Researcher: The target is a bacterial winged helix-turn-helix transcriptional regulator.

Target sequence: MPDVFQILADPTRRRIVDALRDGERSVSELVQVVDIGQPGVSRQLQILEDADFVVVRPEGRRRMYALRPDRFRELSEWVTGYRAIWESRLDRLAAELDRREKKRTRSKERRP

Starting nanobody, numbered sequentially along its chain: QLQLQESGPGLVKPSETLSLTCTVSGGSVNDYAYDWGWIRQPPGKGLEWIGDIFNREITQYNPSLENRVTISVDTSKNQFSLKLSSVTAADTAVYYCARANPADYRPLYSDVRGQGTLVTVSS

Computed backbone of the complex, before any changes:
Amino acid sequence: MPDVFQILADPTRRRIVDALRDGERSVSELVQVVDIGQPGVSRQLQILEDADFVVVRPEGRRRMYALRPDRFRELSEWVTGYRAIWESRLDRLAAELDRREKKRTRSKERRP
Amino acid sequence: QLQLQESGPGLVKPSETLSLTCTVSGGSVNDYAYDWGWIRQPPGKGLEWIGDIFNREITQYNPSLENRVTISVDTSKNQFSLKLSSVTAADTAVYYCARANPADYRPLYSDVRGQGTLVTVSS
């Protein structure tokens, strides 16, 4: 099973994934979003489909692509495990900055 | 350069299955960038889209024919095929295999097309 990070390391694949965030897109619409031609977009879509990041649905002669949630759930769980660390550090920084502001205000009130 | 060539019987009896094969040369039927399909032109009439296949397995068929049509891929021979069951005289036509660009939605569009083969449905 390809690693989620390996697949998303490619900037073009991330732009394609980003374009699919709000719903299905056709190949034509995805070609308009990235700086490569249709064969290149199709190659990246094949990589994404083979790795279970997207699903394709035929609609007439169009190919419609949508995100599959399973692989993004893996990423979300990994990120969530680290988020608490950052939130705690930001809380401590905010408290320290507030303490320094109160010290500076008191020093000015007591004119040397 | 890419070339497509139709092959198969030119005469099919009513109620039997029409079977055609398209041989792809100068490219691969596995090329994910393209759709592979069939169109036909009955005598004195316009072109009619039959169906497309891509990624060896994902098919889309003309709703008027979908109950009778199967399109499939043989990657080992670099070919794709059409089977149309329960034929009648109305199925007499010139049949073309074609490659299509999935970013172009124009009806009946194909960027490469075979020379066509006449199939006559007759007793």

Modeller: All structures and outcomes here are a structural model's predictions, plausible but unverified by measurement.

Researcher: The first change is P102E, in the binder's CDR3 loop, where the proline rests against target Q38 and R63. Is this mutant predicted to be the better binder?

Modeller: No, it is predicted to be far worse than the start. It cannot be placed on the target with confidence, so its contacts are unknown. A longer, charged side chain may fit poorly here, or the loop may need proline's rigidity.

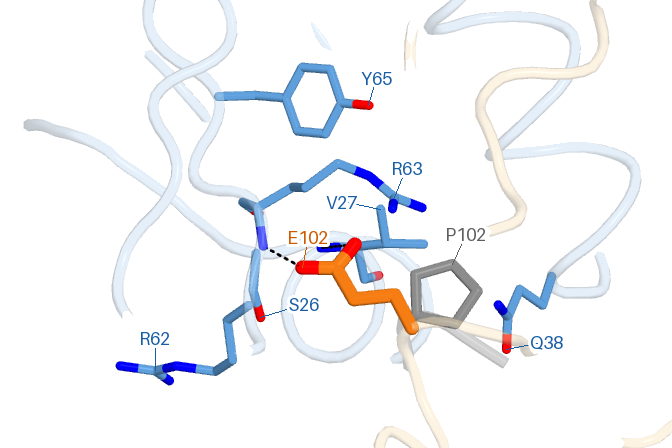
Binder P102E is shown near target V27, Q38 and R63, with the old side chain gray, the new one orange and target residues blue. The close-ups each come from a single predicted structure, whose polar contacts are dashed; the discussion ignores those that don't recur across predictions.

Researcher: Binder L108, also in CDR3, only grazes target R61. If L108W were built, would it beat the starting design?

Modeller: Probably not; they would be about even. Tryptophan also just brushes R61, while binder A103 loses contact with target Q38. The extra bulk seems to find little surface to cover, and leucine stays.

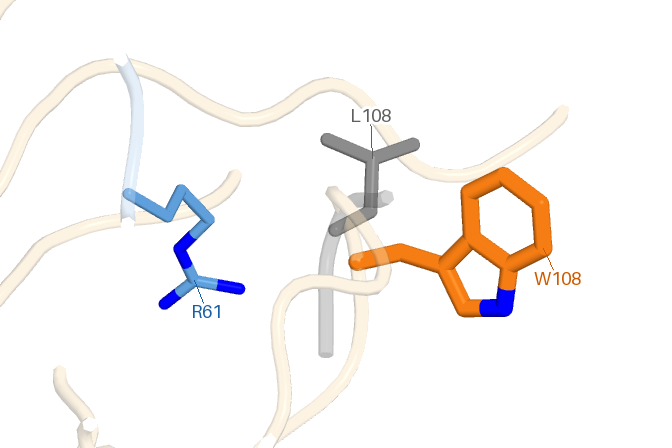
Binder L108W is shown beside target R61.

Researcher: Next door, binder Y109 makes a backbone hydrogen bond to target R61. Is the effect of Y109A on affinity positive, negative or null?

Modeller: Positive, as predicted, so this becomes the best design so far. Alanine keeps the bond, which needs no particular side chain. The ring appears dispensable, though the contacts do not explain why removing it helps.

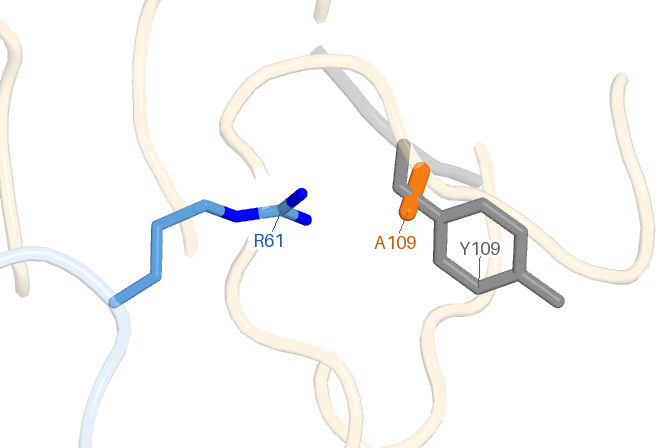
Binder Y109A is shown with target R61.

Researcher: In that design, binder Y105 of CDR3 lies against target S28, R61 and R62. What is your best estimate: does Y105E strengthen, weaken or preserve binding?

Modeller: It strengthens binding, by this estimate, and is carried forward with Y109A. Glutamate still touches S28 and R62, forms a salt bridge with R62 and hydrogen-bonds to target S26. Pairing an acid with this arginine-rich stretch probably outweighs the loss of a backbone hydrogen bond from binder R106 to target R61.

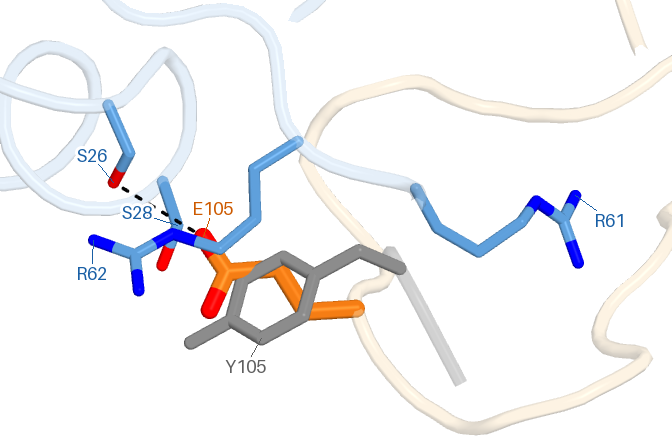
Binder Y105E is shown among target S26, S28, R61 and R62.

Researcher: In CDR1, binder Y32 sits against the target helix at S42, L45 and Q46. It hydrogen-bonds to target E49 and Y65 and, through its backbone, to R63. Is Y32R predicted to bind better?

Modeller: No, the prediction is far worse. Arginine keeps the Q46 contact and the backbone bond, and forms salt bridges with target E49 and D50, but gives up S42, L45 and Y65. The charge pairs apparently cannot replace a well-seated aromatic ring.

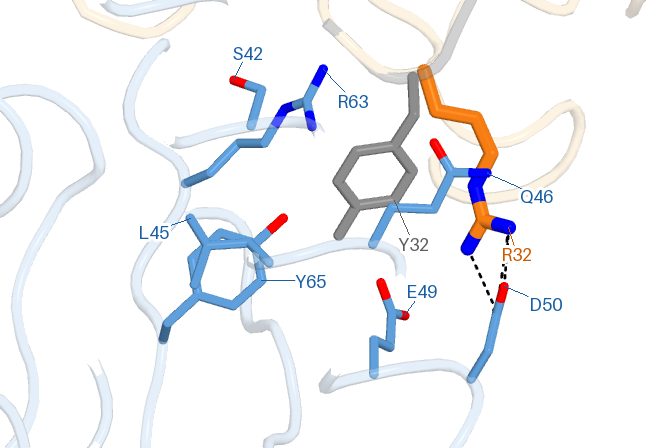
Binder Y32R is shown with target S42, L45, Q46, E49, D50 and Y65.

Researcher: Suppose Y32V were built, putting a small hydrophobic residue where that tyrosine meets the helix. Would it beat the best design so far?

Modeller: Probably not; it would fall far short. Valine touches target R43 and Q46 and keeps the backbone bond, and binder N55 gains a hydrogen bond to Q46. But valine loses target S42 and L45 and has no hydroxyl for E49 and Y65, suggesting that hydrophobicity alone is insufficient.

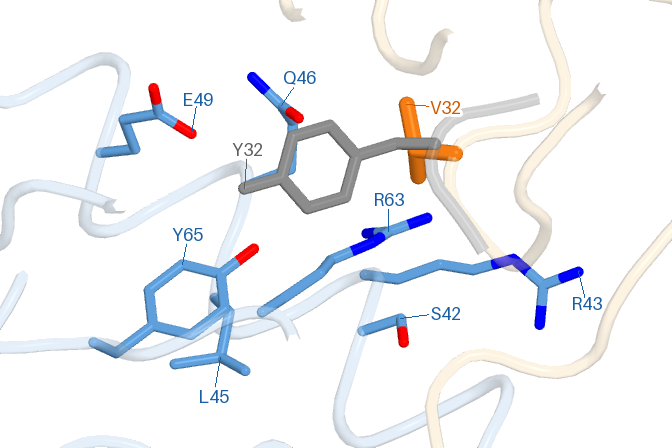
Binder Y32V is shown near target R43, L45, Q46 and R63.

Researcher: Y32T offers a hydroxyl in place of the one that bonds to target E49 and Y65. Is its effect positive, negative or null?

Modeller: Strongly negative, in the prediction. Threonine touches only target Q46, and even the backbone bond to R63 goes, although binder N55 again bonds to Q46. Its hydroxyl probably sits too close to the main chain to reach tyrosine's partners. Y32 stays.

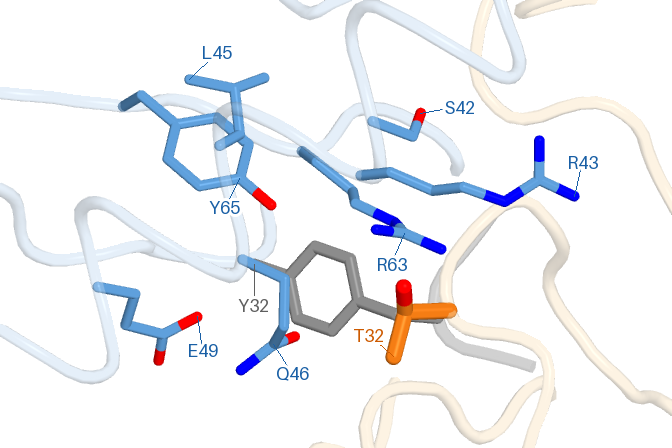
Binder Y32T is shown with target Q46, E49, R63 and Y65.

Researcher: In CDR2, binder F54 leans on target V56 and R63, both in strands. Would you expect F54D to strengthen, weaken or preserve binding?

Modeller: I would expect it to weaken binding. Aspartate forms a salt bridge with R63 but leaves V56. Binder Y32 also shifts toward target R43, losing L45, Q46 and its bond to E49, while binder N55 and R56 pick up Q46. The phenyl ring may both cover V56 and help keep Y32 seated.

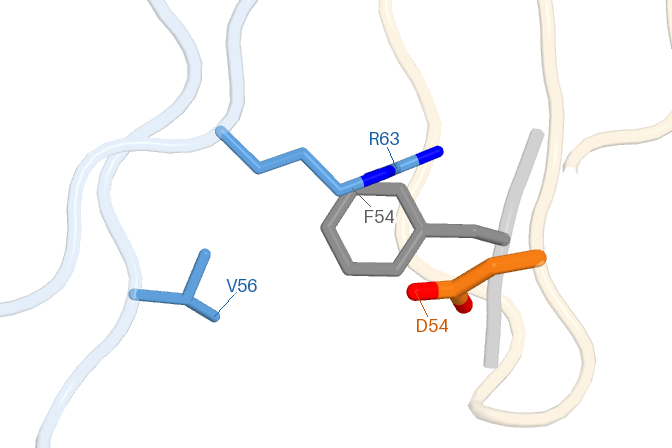
Binder F54D is shown beside target V56 and R63.

Researcher: Binder A103, in CDR3, nestles against target V27, S28 and Q38. Is A103V predicted to be the better binder?

Modeller: No, it is predicted to be worse. Valine keeps S28 and Q38 but trades target V27 for V31. New hydrogen bonds, from binder N101 to target Q38 and from the binder R106 backbone to target R61, do not make up the difference. The branched side chain may be too large to settle where alanine does.

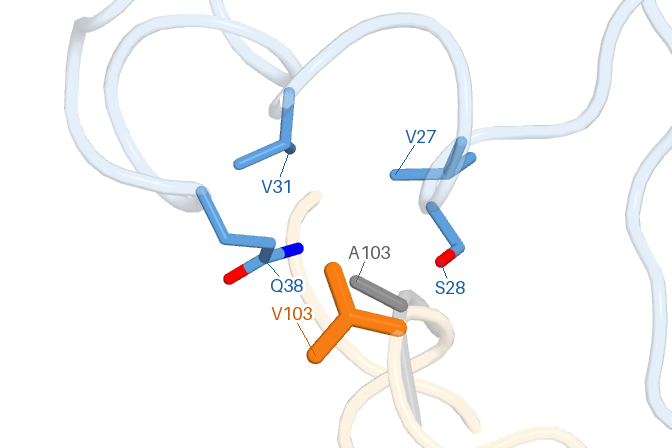
Binder A103V is shown among target V27, S28, V31 and Q38.

Researcher: Binder P102 now contacts target V27, Q38 and R63. If P102D were built, would it outdo the best design so far?

Modeller: Probably not; it would trail by a wide margin. Aspartate keeps V27 and hydrogen-bonds to target Q38 and S42, and binder N101, E105 and R106 gain bonds too. However, binder Y32 and Y34 lose their backbone bonds to target R63, and binder A109 loses its bond to target R61. Proline may hold a shape that lets both loops meet the target together.

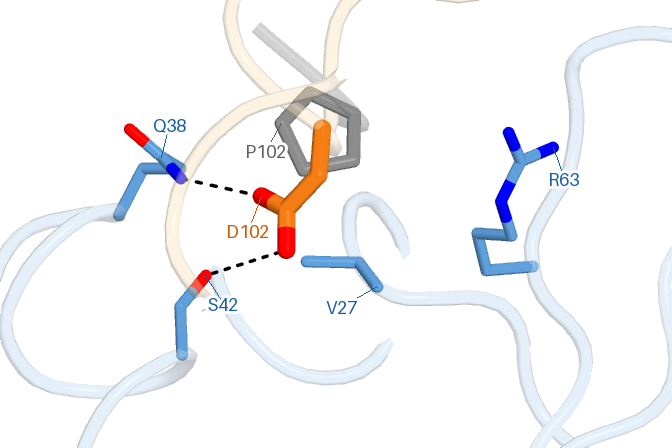
Binder P102D is shown with target V27, Q38, S42 and R63.

Researcher: A103K puts a long, charged side chain where the binder's alanine meets target V27, S28 and Q38. Is the effect on affinity positive, negative or null?

Modeller: The computed effect is large and negative. Lysine retains only Q38, and binder A33 comes away from target P39. As with valine, space seems limiting, and a positive charge may also be unwelcome near the target's arginines.

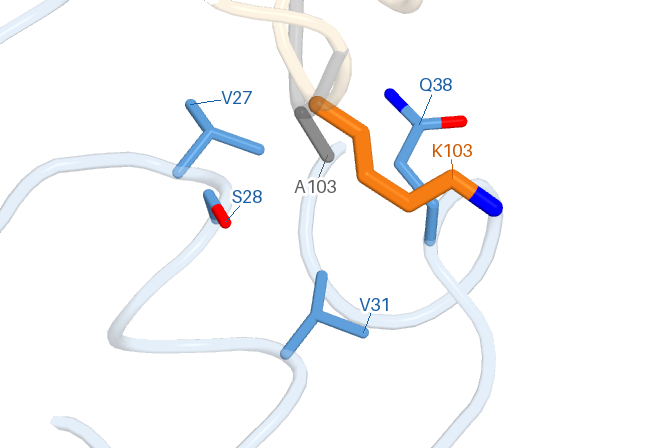
Binder A103K is shown near target V27, S28, V31 and Q38.

Researcher: F54L keeps a hydrophobic residue where the binder's ring covers target V56 and R63. By your estimate, does it strengthen, weaken or preserve binding?

Modeller: It weakens binding, by this estimate. Leucine touches target P58 and R63, and binder Q60 gains a hydrogen bond to the P58 backbone. Both replacements for F54 lose V56, which suggests that the ring's reach to that residue matters.

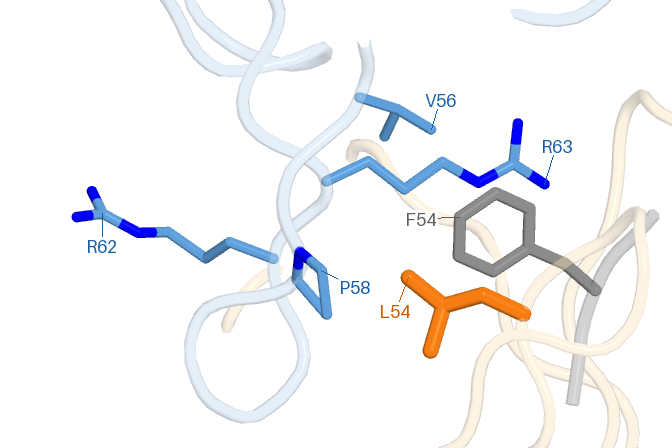
Binder F54L is shown with target V56, P58 and R63.

Researcher: Binder Q60, in CDR2, touches target P58 and hydrogen-bonds to the backbone of target G60. Is Q60S predicted to bind better?

Modeller: Yes, it is predicted to be better, and it joins Y109A+Y105E in the best design so far. Serine gives up P58 but keeps the bond, and binder framework residue W49 now touches target G60. The shorter side chain may let this target loop sit closer, with less flexibility to lose on binding.

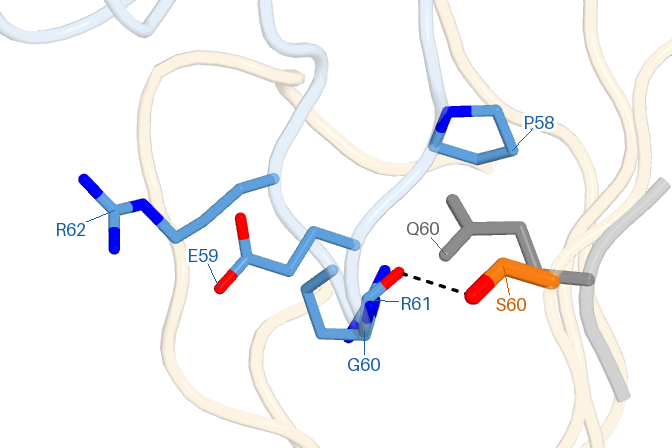
Binder Q60S is shown beside target P58, G60 and R61.

Researcher: Binder A33, in CDR1, rests on target P39 and makes a backbone hydrogen bond to target Q38. Would A33S, if built, beat this new design?

Modeller: Probably not; it would fall short. Serine keeps the bond but loses P39. Binder D31 also loses its salt bridge with target R43, and binder A103 its contact with target S28. A plain methyl group likely suits the nonpolar proline ring better than a hydroxyl does.

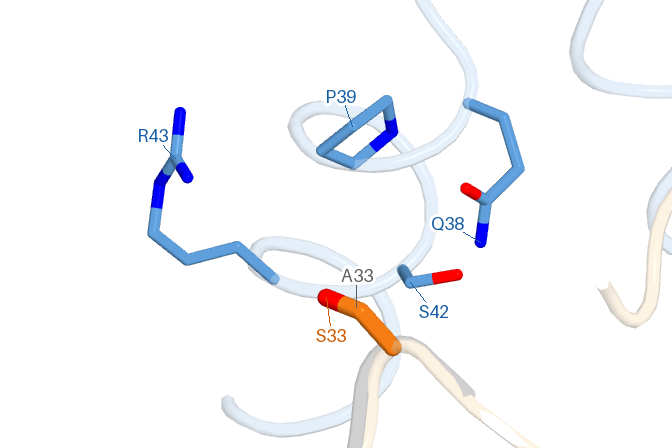
Binder A33S is shown with target Q38, P39 and R43.

Researcher: P102T puts an uncharged residue where the binder's proline meets target V27, Q38 and R63. Is the effect positive, negative or null?

Modeller: Negative, as modelled. Threonine hydrogen-bonds to Q38 but loses proline's snug contacts. Binder D35 and D52 gain salt bridges to target R61 and R63, respectively, yet CDR1 loses its R43 salt bridge, its P39 contact and the Y32 backbone bond to R63. Since a neutral replacement also does worse, charge is probably only part of the trouble with the acids here.

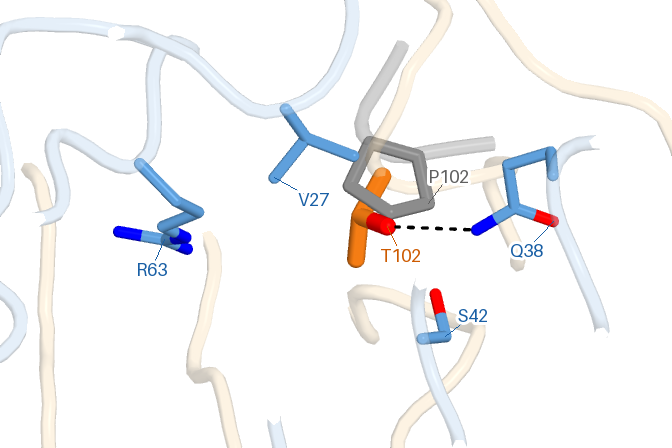
Binder P102T is shown among target V27, Q38, S42 and R63.

Researcher: A33D places an acid at the binder position next to target Q38 and P39. Do you expect it to strengthen, weaken or preserve binding?

Modeller: I expect it to weaken binding greatly. Aspartate keeps both local contacts, but binder D31, Y32 and A103 lose target R43, L45 and S28, respectively. Like serine, it seems to unsettle its surroundings, and partly burying a charge may add to the cost.

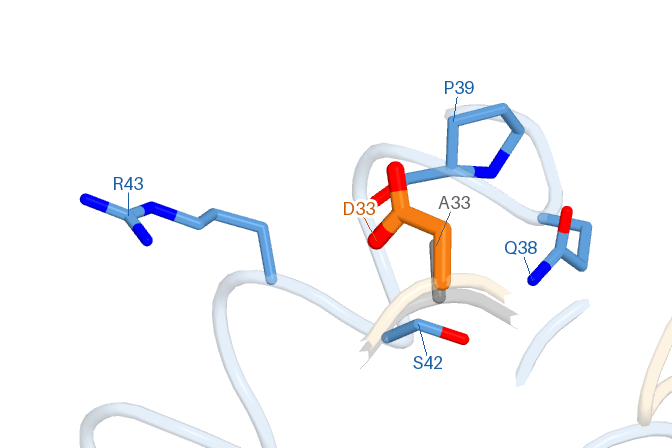
Binder A33D is shown near target Q38, P39, S42 and R43.

Researcher: With Q60S in place, binder Y32 still lies against target S42, L45 and Q46 and bonds to E49, Y65 and R63. Is Y32R predicted to be better in this setting?

Modeller: No, it is again predicted to be far worse. Arginine makes the same salt bridges with target E49 and D50 and gives up the same ring contacts. Binder D31, A33 and A103 also lose target R43, P39 and S28, respectively. The CDR2 change does not appear to ease the need for tyrosine.

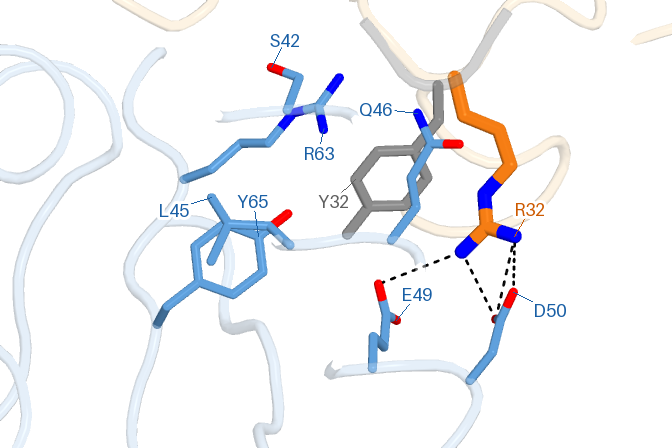
Binder Y32R is shown beside target L45, Q46, E49, D50 and Y65.

Researcher: Binder D31, in CDR1, forms a salt bridge with target R43. If D31Y were built, would it beat the best design so far?

Modeller: Probably not; it would come out behind. The new tyrosine finds no stable partner. Binder Y32 moves toward R43 and loses target L45 and its bonds to E49 and Y65, while binder N55 bonds to E49 instead. The salt bridge may therefore help position the neighbouring ring.

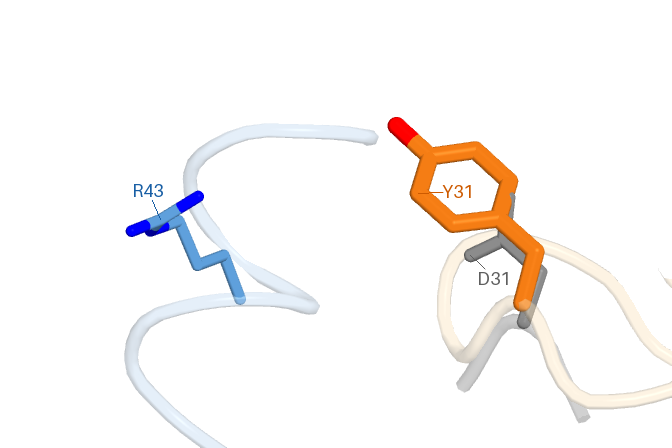
Binder D31Y is shown with target R43.

Researcher: Binder P107, in CDR3, makes a backbone hydrogen bond to target R61. Is the effect of P107E on affinity positive, negative or null?

Modeller: About null, in the prediction, so proline stays. Glutamate keeps the backbone bond and adds no salt bridge. Simply placing an acid near the target's arginines seems to achieve little.

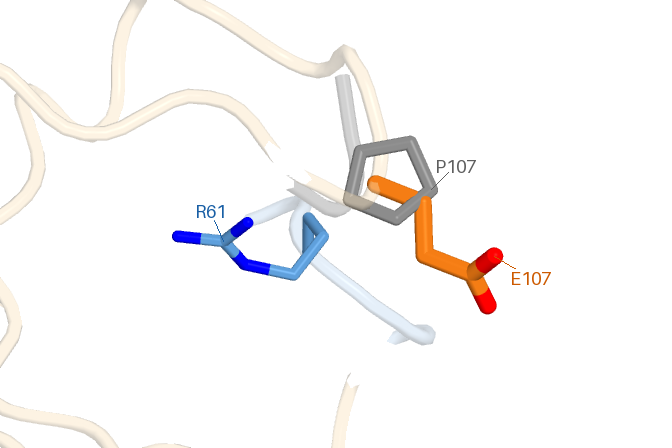
Binder P107E is shown beside target R61.

Researcher: Which design is best overall?

Modeller: It is Q60S+Y105E+Y109A, predicted to bind far better than the start, with moderate confidence in the modelled interface.

Its sequence is: QLQLQESGPGLVKPSETLSLTCTVSGGSVNDYAYDWGWIRQPPGKGLEWIGDIFNREITSYNPSLENRVTISVDTSKNQFSLKLSSVTAADTAVYYCARANPADERPLASDVRGQGTLVTVSS

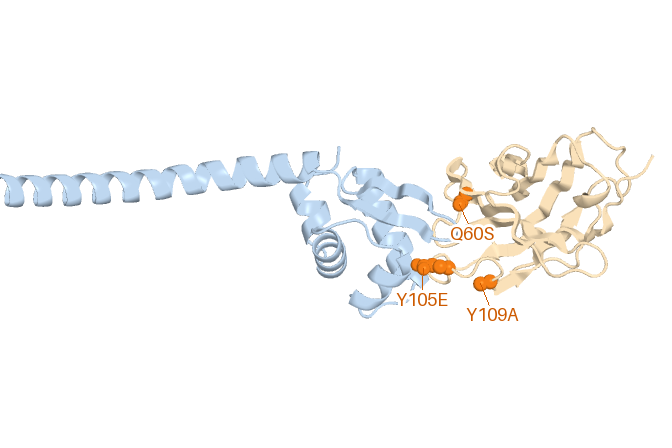
The final complex is shown with the target pale blue, the binder pale orange and the side chains of Q60S+Y105E+Y109A as orange spheres.

Researcher: What does this target want from a binder?

Modeller: The predictions favor two aromatic anchors on the binder. Y32 lies along the target helix and bonds to E49 and Y65, while F54 covers target V56 and R63. Around target V27, Q38 and P39, they favor compact, nonpolar residues: alanine at binder positions 33 and 103, and proline at 102.

They also favor acids that pair directly with arginines, with binder D31, D35, D52 and E105 meeting target R43, R63, R61 and R62, respectively, although D35 and D52 are never varied here. Beside the target's G60 and R61 loop, small side chains are preferred at two binder positions, serine at 60 and alanine at 109. Binder positions 107 and 108 each tolerate the one replacement tried, without gain.

The predictions argue against replacing either aromatic anchor, enlarging A33 or A103, substituting P102 or removing the D31 salt bridge. A new salt bridge or hydrogen bond is unlikely to pay off here if it costs close packing or the backbone bonds to the target's arginines.